# Fitting a nanobody to an iron-binding protein

Acidic side chains are costly to bury without hydrogen-bond partners, whereas hydrophobic ones favor being covered. This site, on an iron-binding protein from Alcaligenaceae, set both kinds close together on a mostly helical surface, and a nanobody had to accommodate them at once. Every structure and outcome here was computed, not measured.

Target sequence, possibly one domain of the protein: MRYNAQVESYFKQPEHAGVIAIATAKAGSALAGSVQEGAAIKLSLGVDESGVIQQARFQAYGCGATIAAAEYACRWAEGKPVEQLASLTSAELMQALDLPAVKLHSAILAVEVLRDAGSKIVPSQGE

Starting nanobody: QVQLQESGGGLVQAGGSLRLSCAASGNISSLYSMGWYRQAPGKEREFVAAISTGGGTYYADSVKGRFTISRDNAKNTVYLQMNSLKPEDTAVYYCASLGGRYWGQGTQVTVSS

Co-folded model of the target and the binder:
């Protein structure tokens, strides 16, 4: 499978890979997929008091498309209100990354984990 | 060993309906995002519909509004309800886990005009 330049950049230099590095007023995280399925994404959101995403980070298991989808979702989410997270669709992500149809699973995991992380945002306990 | 087994295919007139079933062994349908793919003669296998472990449903544009995927985890079974069938829907339909680990053997659907 050959990836286009954007996908290669995202999986080779996944700038949003990791954990939330700054304290924020609210936070949430979720896991989609599993090692058993061959693809998994854990995604974390740090959110300010006004409900805007300040930082999004992920840890992923899977192929380059899974990493690129998670990276794209994090880049897309930063700067957005939590209420807008459901507007990212798997079809939009597939088109944006020019992913082949066989990589649909990666796009589904990325959009679902983003929405799920957003639904789990609660005030941070401090740490 | 057979992990996924499709049933419910057959011959139907255009405009008609069929319901495909995919019986999965163990807890495959609850542990994996599941989907349906199809392959017509001389064409590549294509995505039709998916249901994620979280219950989200996804469809190819060519079947949106006509096909419905569902899952009964108590029966470990995935379904594809196909309405308003067209001759273009003629294909072998495969049940699969979305990561590609498990594939069924396929069931033939033929839509006559």
């Amino acid at each position: 499978m050959r990836y286009n330049a954007q996908v290669e950049s995202y999986f080779k230099q996944p700038e949003h890979a990791g954990v939330i590095a700054i304290a924020t007023a609210k936070a949430g995280s979720a896991l989609a997929g599993s090692v058993q399925e061959g693809a998994a994404i854990k995604l974390s959101l740090g959110v300010d008091e006004s409900g805007v995403i300040q930082q999004a980070r992920f840890q992923a298991y899977g192929c380059g498309a899974t990493i690129a989808a998670a990276e794209y979702a994090c880049r897309w989410a930063e700067g957005k209100p939590v209420e807008q997270l459901a507007s990212l669709t798997s079809a939009e992500l597939m088109q944006a990354l020019d992913l082949p149809a066989v990589k649909l699973h990666s796009a589904i995991l990325a959009v679902e984990v983003l929405r799920d992380a957003g639904s789990k945002i609660v005030p941070s306990q401090g740490e | 060993q057979v992990q996924l087994q499709e049933s419910g295919g057959g011959l139907v007139q255009a405009g008609g309906s069929l319901r495909l079933s995919c019986a999965a062994s163990g807890n495959i349908s609850s542990l994996y995002s599941m989907g349906w793919y199809r392959q017509a003669p001389g064409k590549e296998r294509e995505f039709v519909a998916a249901i994620s472990t979280g219950g989200g449903t996804y469809y190819a544009d060519s079947v949106k509004g006509r096909f419905t995927i569902s899952r009964d985890n108590a029966k470990n079974t995935v379904y594809l309800q196909m309405n308003s069938l067209k001759p273009e829907d003629t294909a072998v339909y495969y049940c699969a886990s979305l990561g590609g680990r498990y594939w069924g053997q396929g069931t033939q659907v033929t839509v006559s005009s």

Of the nanobody's three binding loops, CDR1 and CDR3 met target Q36 and E37 through Y32, S33 and R101, while L98 rested against target H105. In CDR2, S52 and Y58 hydrogen-bonded to target E112, and Y58 also covered target I108. Framework residue F47 lay against target L104. Residues belong to the nanobody unless marked as the target's, and each mutant was built from the working design, the best one up to that point.

## The loops around target E37 and E112

The way I read the prediction, L31Y was a loss for binding. L31 had only grazed target Q36 and E37, and the mutant could not be placed reliably, so the contacts left the loss unexplained.

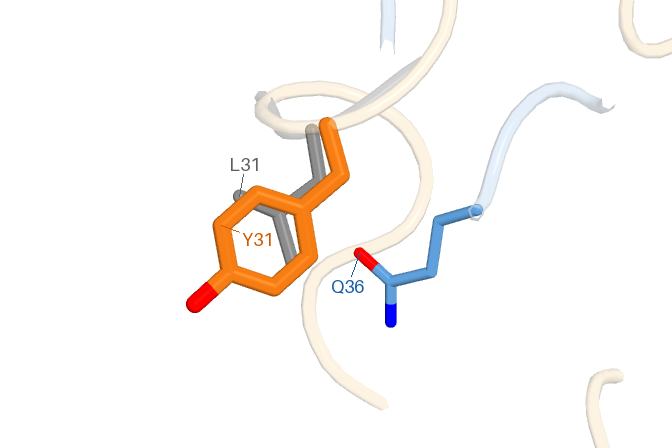
L31Y near target Q36, with the old side chain gray, the new one orange and target residues blue. Only one of the repeated predictions is pictured each time, with dashes for its possible hydrogen bonds; the description keeps to bonds found in a majority of the models.

Against the working design, Y58M lost heavily on predicted affinity. Tyrosine had offered a ring to target I108 and a hydrogen bond to target E112. Methionine can supply neither, which may explain why no dependable binding geometry emerged.

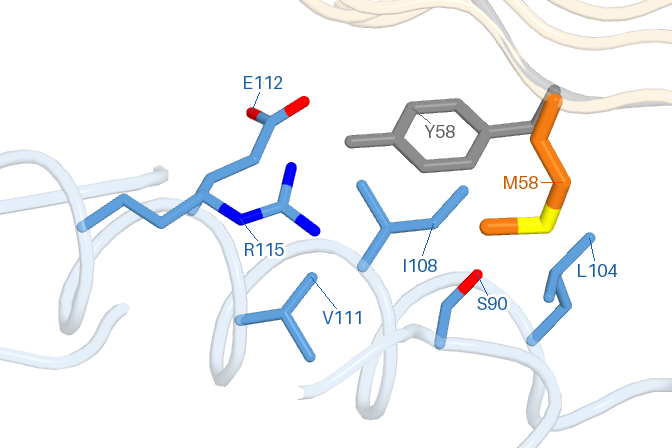
Y58M laid onto the earlier pose, with target S90, L104, I108, V111, E112 and R115.

After G54L and G99T, the nanobody was expected to hold the target more tightly. G54 had lacked a steady contact, and G99 had only brushed target E37 and H105. Now L54 leaned on target E112 and T99 on target H105. Both side chains plausibly filled empty space, though neither could be credited alone. The pair entered the working design.

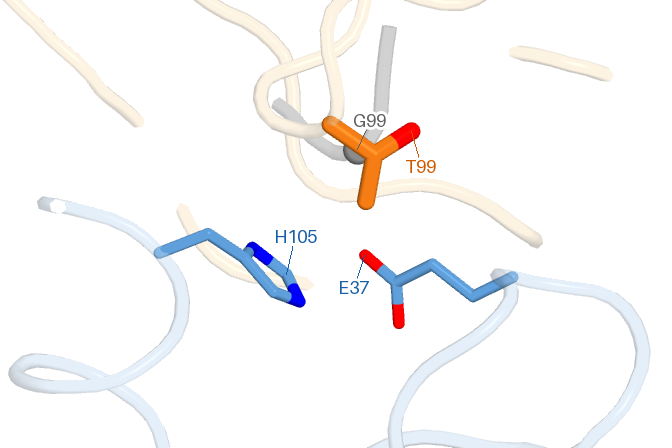
G99T with target E37 and H105.

Judged against this new working design, Y58F with R101H greatly diminished modelled binding. Phenylalanine kept the ring but lacked the hydroxyl that had bonded to target E112, while histidine replaced an arginine then barely reaching target Q36. No trustworthy pose resulted. The missing hydroxyl was a reasonable suspect, but R101H could have contributed.

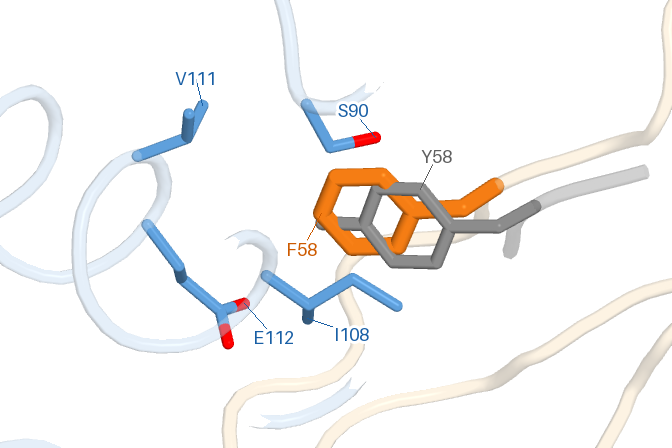
Y58F with target S90, I108, V111 and E112.

As I read it, L54N with G56N was a large predicted loss. L54 had rested on target E112, which G56 had just skimmed. The mutant's placement was uncertain, but lost leucine packing or crowding at the former glycine could have been responsible.

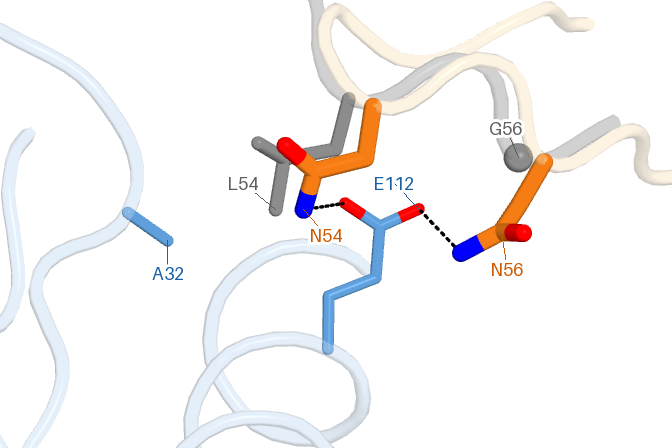
L54N and G56N with target A32 and E112.

The mutant combining L31D and T99I lost badly to the working design on computed affinity. L31 had brushed target S34, Q36 and E37, and T99 had lain against target H105. The new contacts could not be established. Aspartate might have repelled target E37, or isoleucine might have fitted poorly where the smaller, polar threonine had sat.

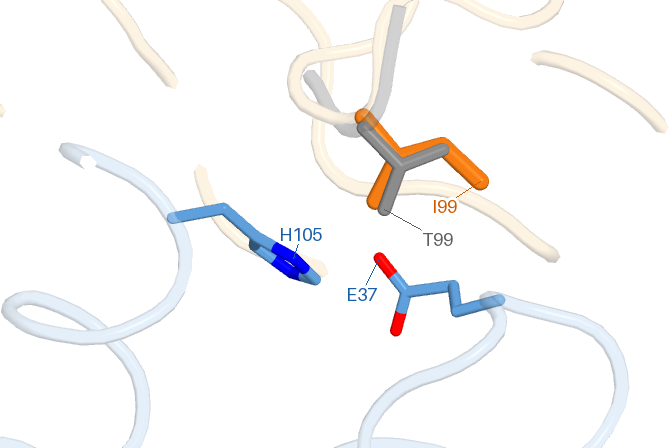
T99I with target E37 and H105.

After A50K, the predicted grip on the target was far looser. The small alanine had lightly touched target I108. The mutant found no convincing pose, perhaps because a long, charged lysine was hard to house beside that hydrophobic residue.

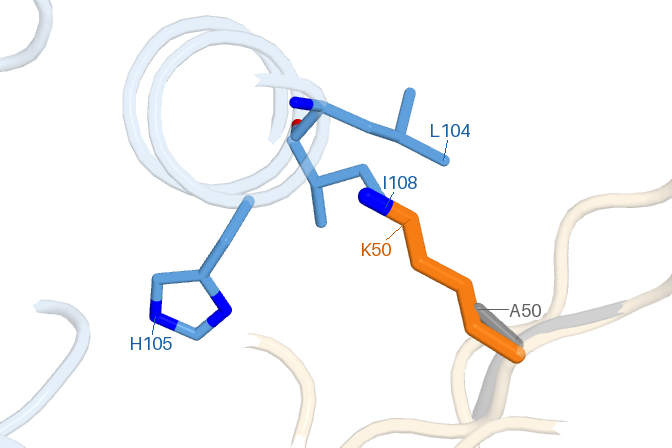
A50K laid onto the earlier pose, with target L104, H105 and I108.

## The CDR1 rim and the helix bearing target H105 and I108

Judged against the working design, S29K improved predicted binding and was carried forward. Neither serine nor lysine made a steady target contact. Elsewhere, L54 reached target D116, T99 settled against target E37, and R101 bonded to the backbone of target V35, while S33 gave up one of its hydrogen bonds to target E37. Longer-range attraction to the acidic site or a loop adjustment might have helped, but no direct contact explained the gain.

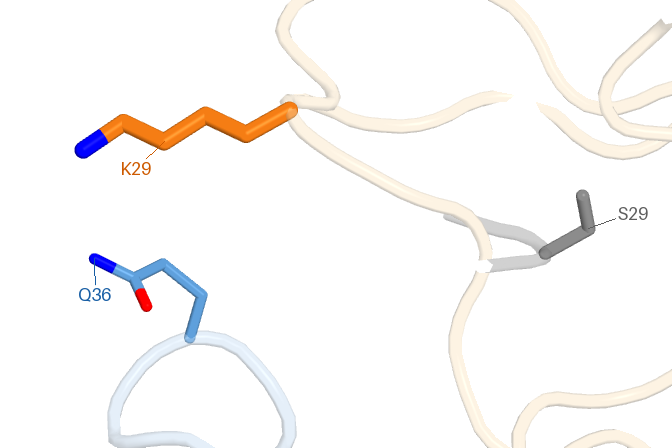
S29K near target Q36, with the old nanobody laid onto the new pose.

To my eye, L98H was a large loss for modelled binding. Leucine had pressed against target H105, and the histidine mutant could not be positioned with confidence. A flat, polar ring was probably a poor substitute for that branched hydrocarbon.

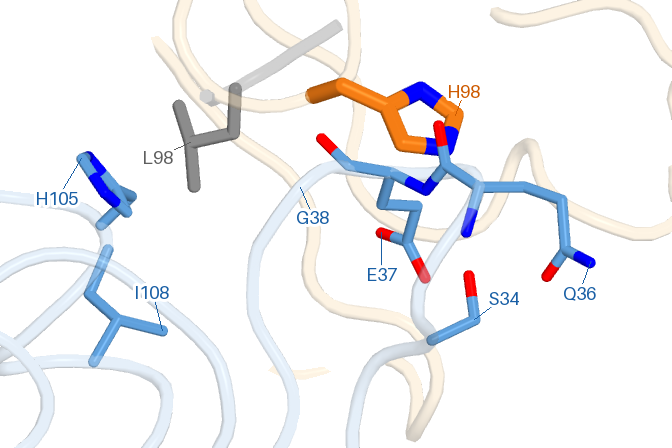
L98H laid onto the earlier pose, with target residues including E37, H105 and I108.

Against the working design, Y58W lost by a wide margin on predicted affinity. Tryptophan still covered target I108, but hydrogen-bonded to target S90 instead of E112, and L54 lost touch with target D116. All three replacements tried at position 58 lacked tyrosine's hydroxyl, suggesting that its bond to the glutamate mattered more than bulk alone.

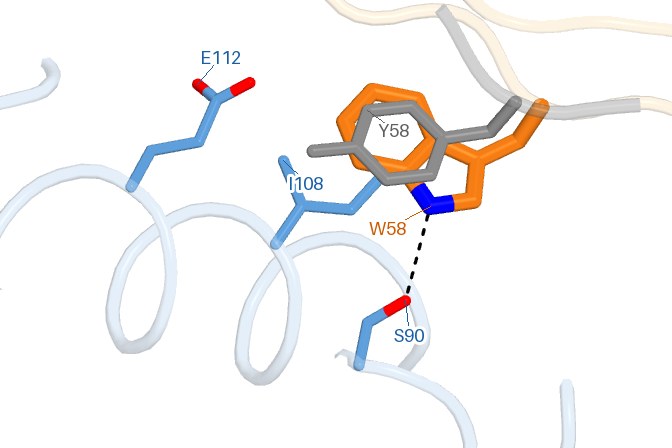
Y58W with target S90, I108 and E112.

With L98K, the nanobody was expected to hold on far more loosely. No reliable pose showed what replaced leucine's contact with target H105. Together with L98H, this suggested that the position preferred a nonpolar side chain, even with an acidic target residue nearby.

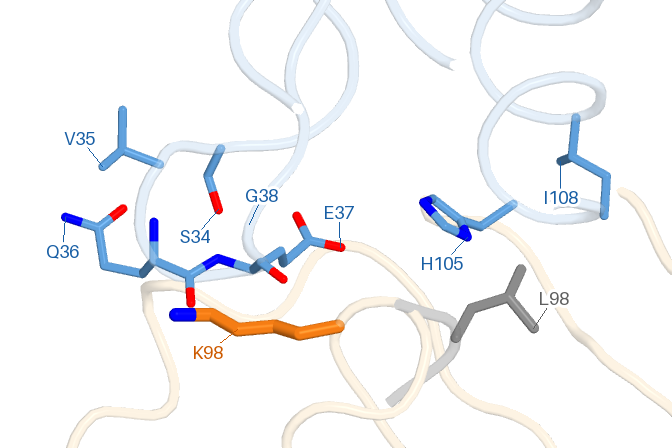
L98K laid onto the earlier pose, with target residues including Q36, E37, H105 and I108.

## The loops flanking target Q36 and E37

Compared with the working design, S33N with G56T sharply reduced computed binding. S33's backbone hydrogen bond to target E37 disappeared, leaving N33 in glancing contact with target E37 and L109. T56 gained a hydrogen bond to target E112, which glycine had scarcely reached. The new bond apparently did not repay the pair's costs.

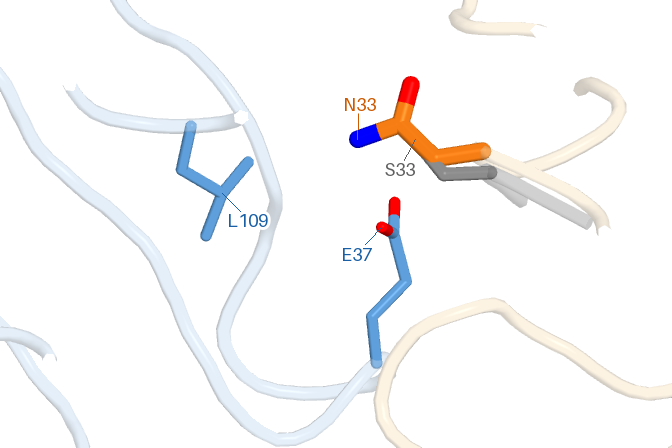
S33N with target E37 and L109.

The way I see it, T99N with R101G was a large predicted loss. N99 preserved threonine's bond to the backbone of target E37 and its packing against target E37 and H105. Glycine, however, lost arginine's bonds to the backbone of target V35 and Q36 and its contact with target E37.

The nanobody also shifted. Y32 moved its packing from target Q36 and E37 to target A32 and G33, and its backbone bonded to target E37 as S33's let go. Losing the arginine anchor seemed the likelier cause, although no mutant isolated it.

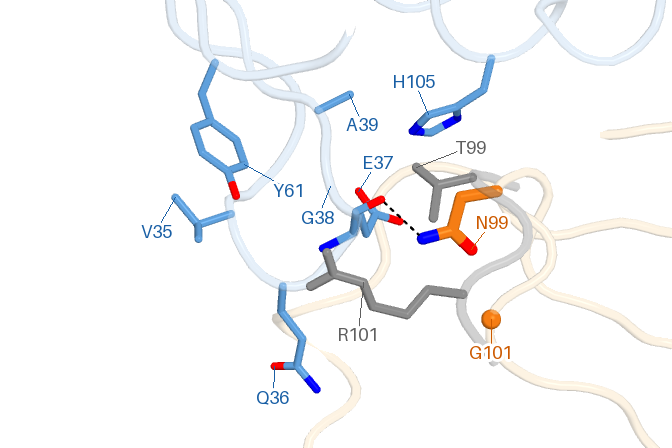
T99N and R101G with target residues including V35, Q36, E37 and H105.

Against the working design, Y32F won on predicted affinity and was kept. Both rings lay against target Q36 and E37, so the contacts did not explain the gain. By this stage, however, Y32 no longer made its original hydrogen bond to the backbone of target Q36, and dropping an unpaired hydroxyl may have made the ring cheaper to bury.

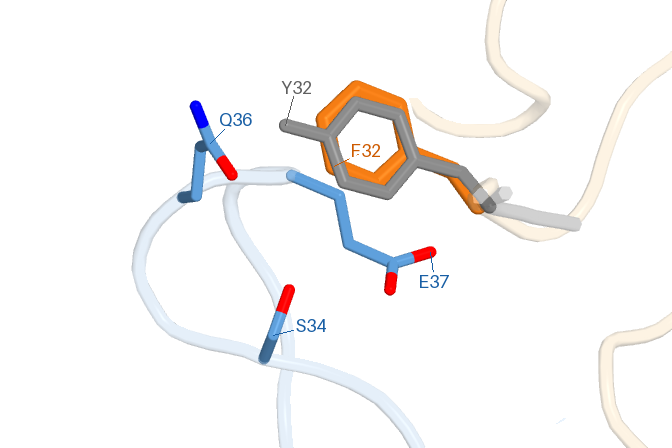
Y32F with target S34, Q36 and E37.

After F32L and Y102W, the modelled hold was about as tight as the working design's, and neither was adopted. L32 kept contact with target E37 but not Q36, while W102 rested on target Q36 in place of tyrosine's hydrogen bond to its backbone. K29 gained packing and a backbone hydrogen bond with target Q36, S30 bonded to target S34, and R101 stopped leaning on target E37. These exchanges may have cancelled out.

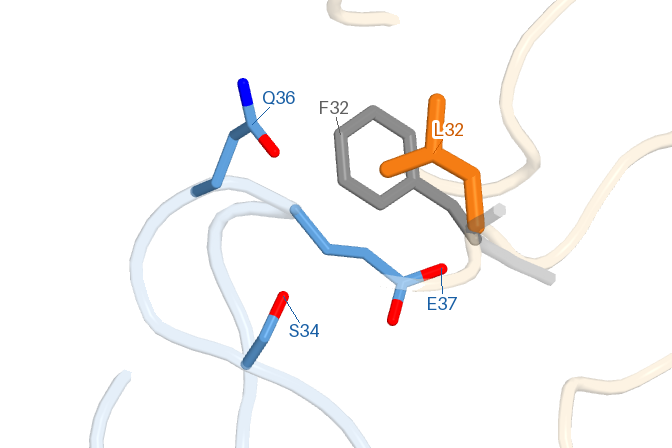
F32L with target S34, Q36 and E37.

Judged against the working design, S30G left predicted binding essentially unchanged and was not retained. Neither residue touched the target consistently. K29's backbone gained a hydrogen bond to target Q36, with no evident benefit.

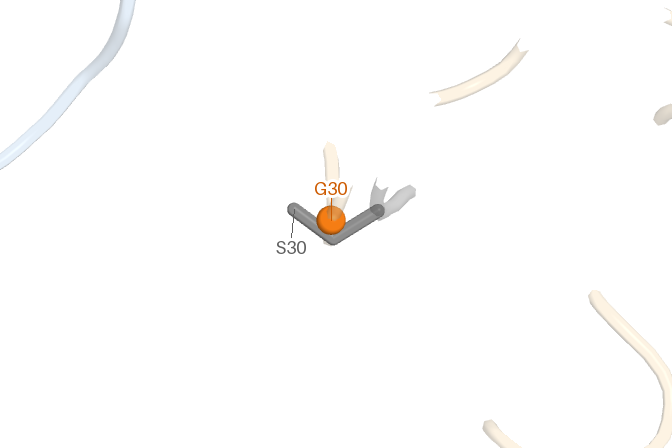
S30G, with no target residue close enough to be drawn.

## The interface as a whole

The best design carried S29K, Y32F, G54L and G99T. It was predicted to bind far better than the starting nanobody, with a confidently modelled interface.

Its sequence: QVQLQESGGGLVQAGGSLRLSCAASGNIKSLFSMGWYRQAPGKEREFVAAISTLGGTYYADSVKGRFTISRDNAKNTVYLQMNSLKPEDTAVYYCASLTGRYWGQGTQVTVSS

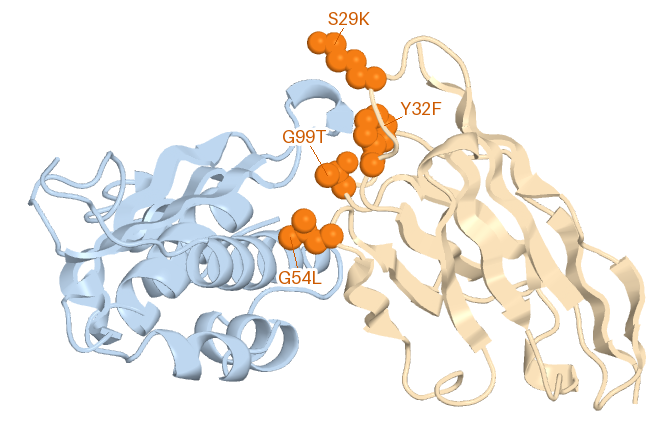
The whole final complex, with the target pale blue, the nanobody pale orange and side chains that differ from the start as orange spheres.

The predictions favored a binder that gripped two patches. Along the helix from target L104 to D116, they favored hydrophobic cover from F47, L98 and L54, with hydroxyls at S52 and Y58 to pair with target E112. At target V35 to E37, they favored a nonpolar side chain at position 32, hydrogen bonds from T99, R101 and Y102 to the target's backbone, and bonds from the nanobody's own backbone at N27 and S33. Lysine was preferred to serine at position 29, outside the contact surface.

They disfavored replacing Y58, putting histidine or lysine at 98, lysine at 50 or tyrosine at 31. Changes to S33, G56 and R101, and further changes to L54 and T99, also looked risky, though these were tested only in pairs. Overall, the predictions favored snug nonpolar contacts around the existing hydrogen bonds to the target's glutamates and exposed backbone.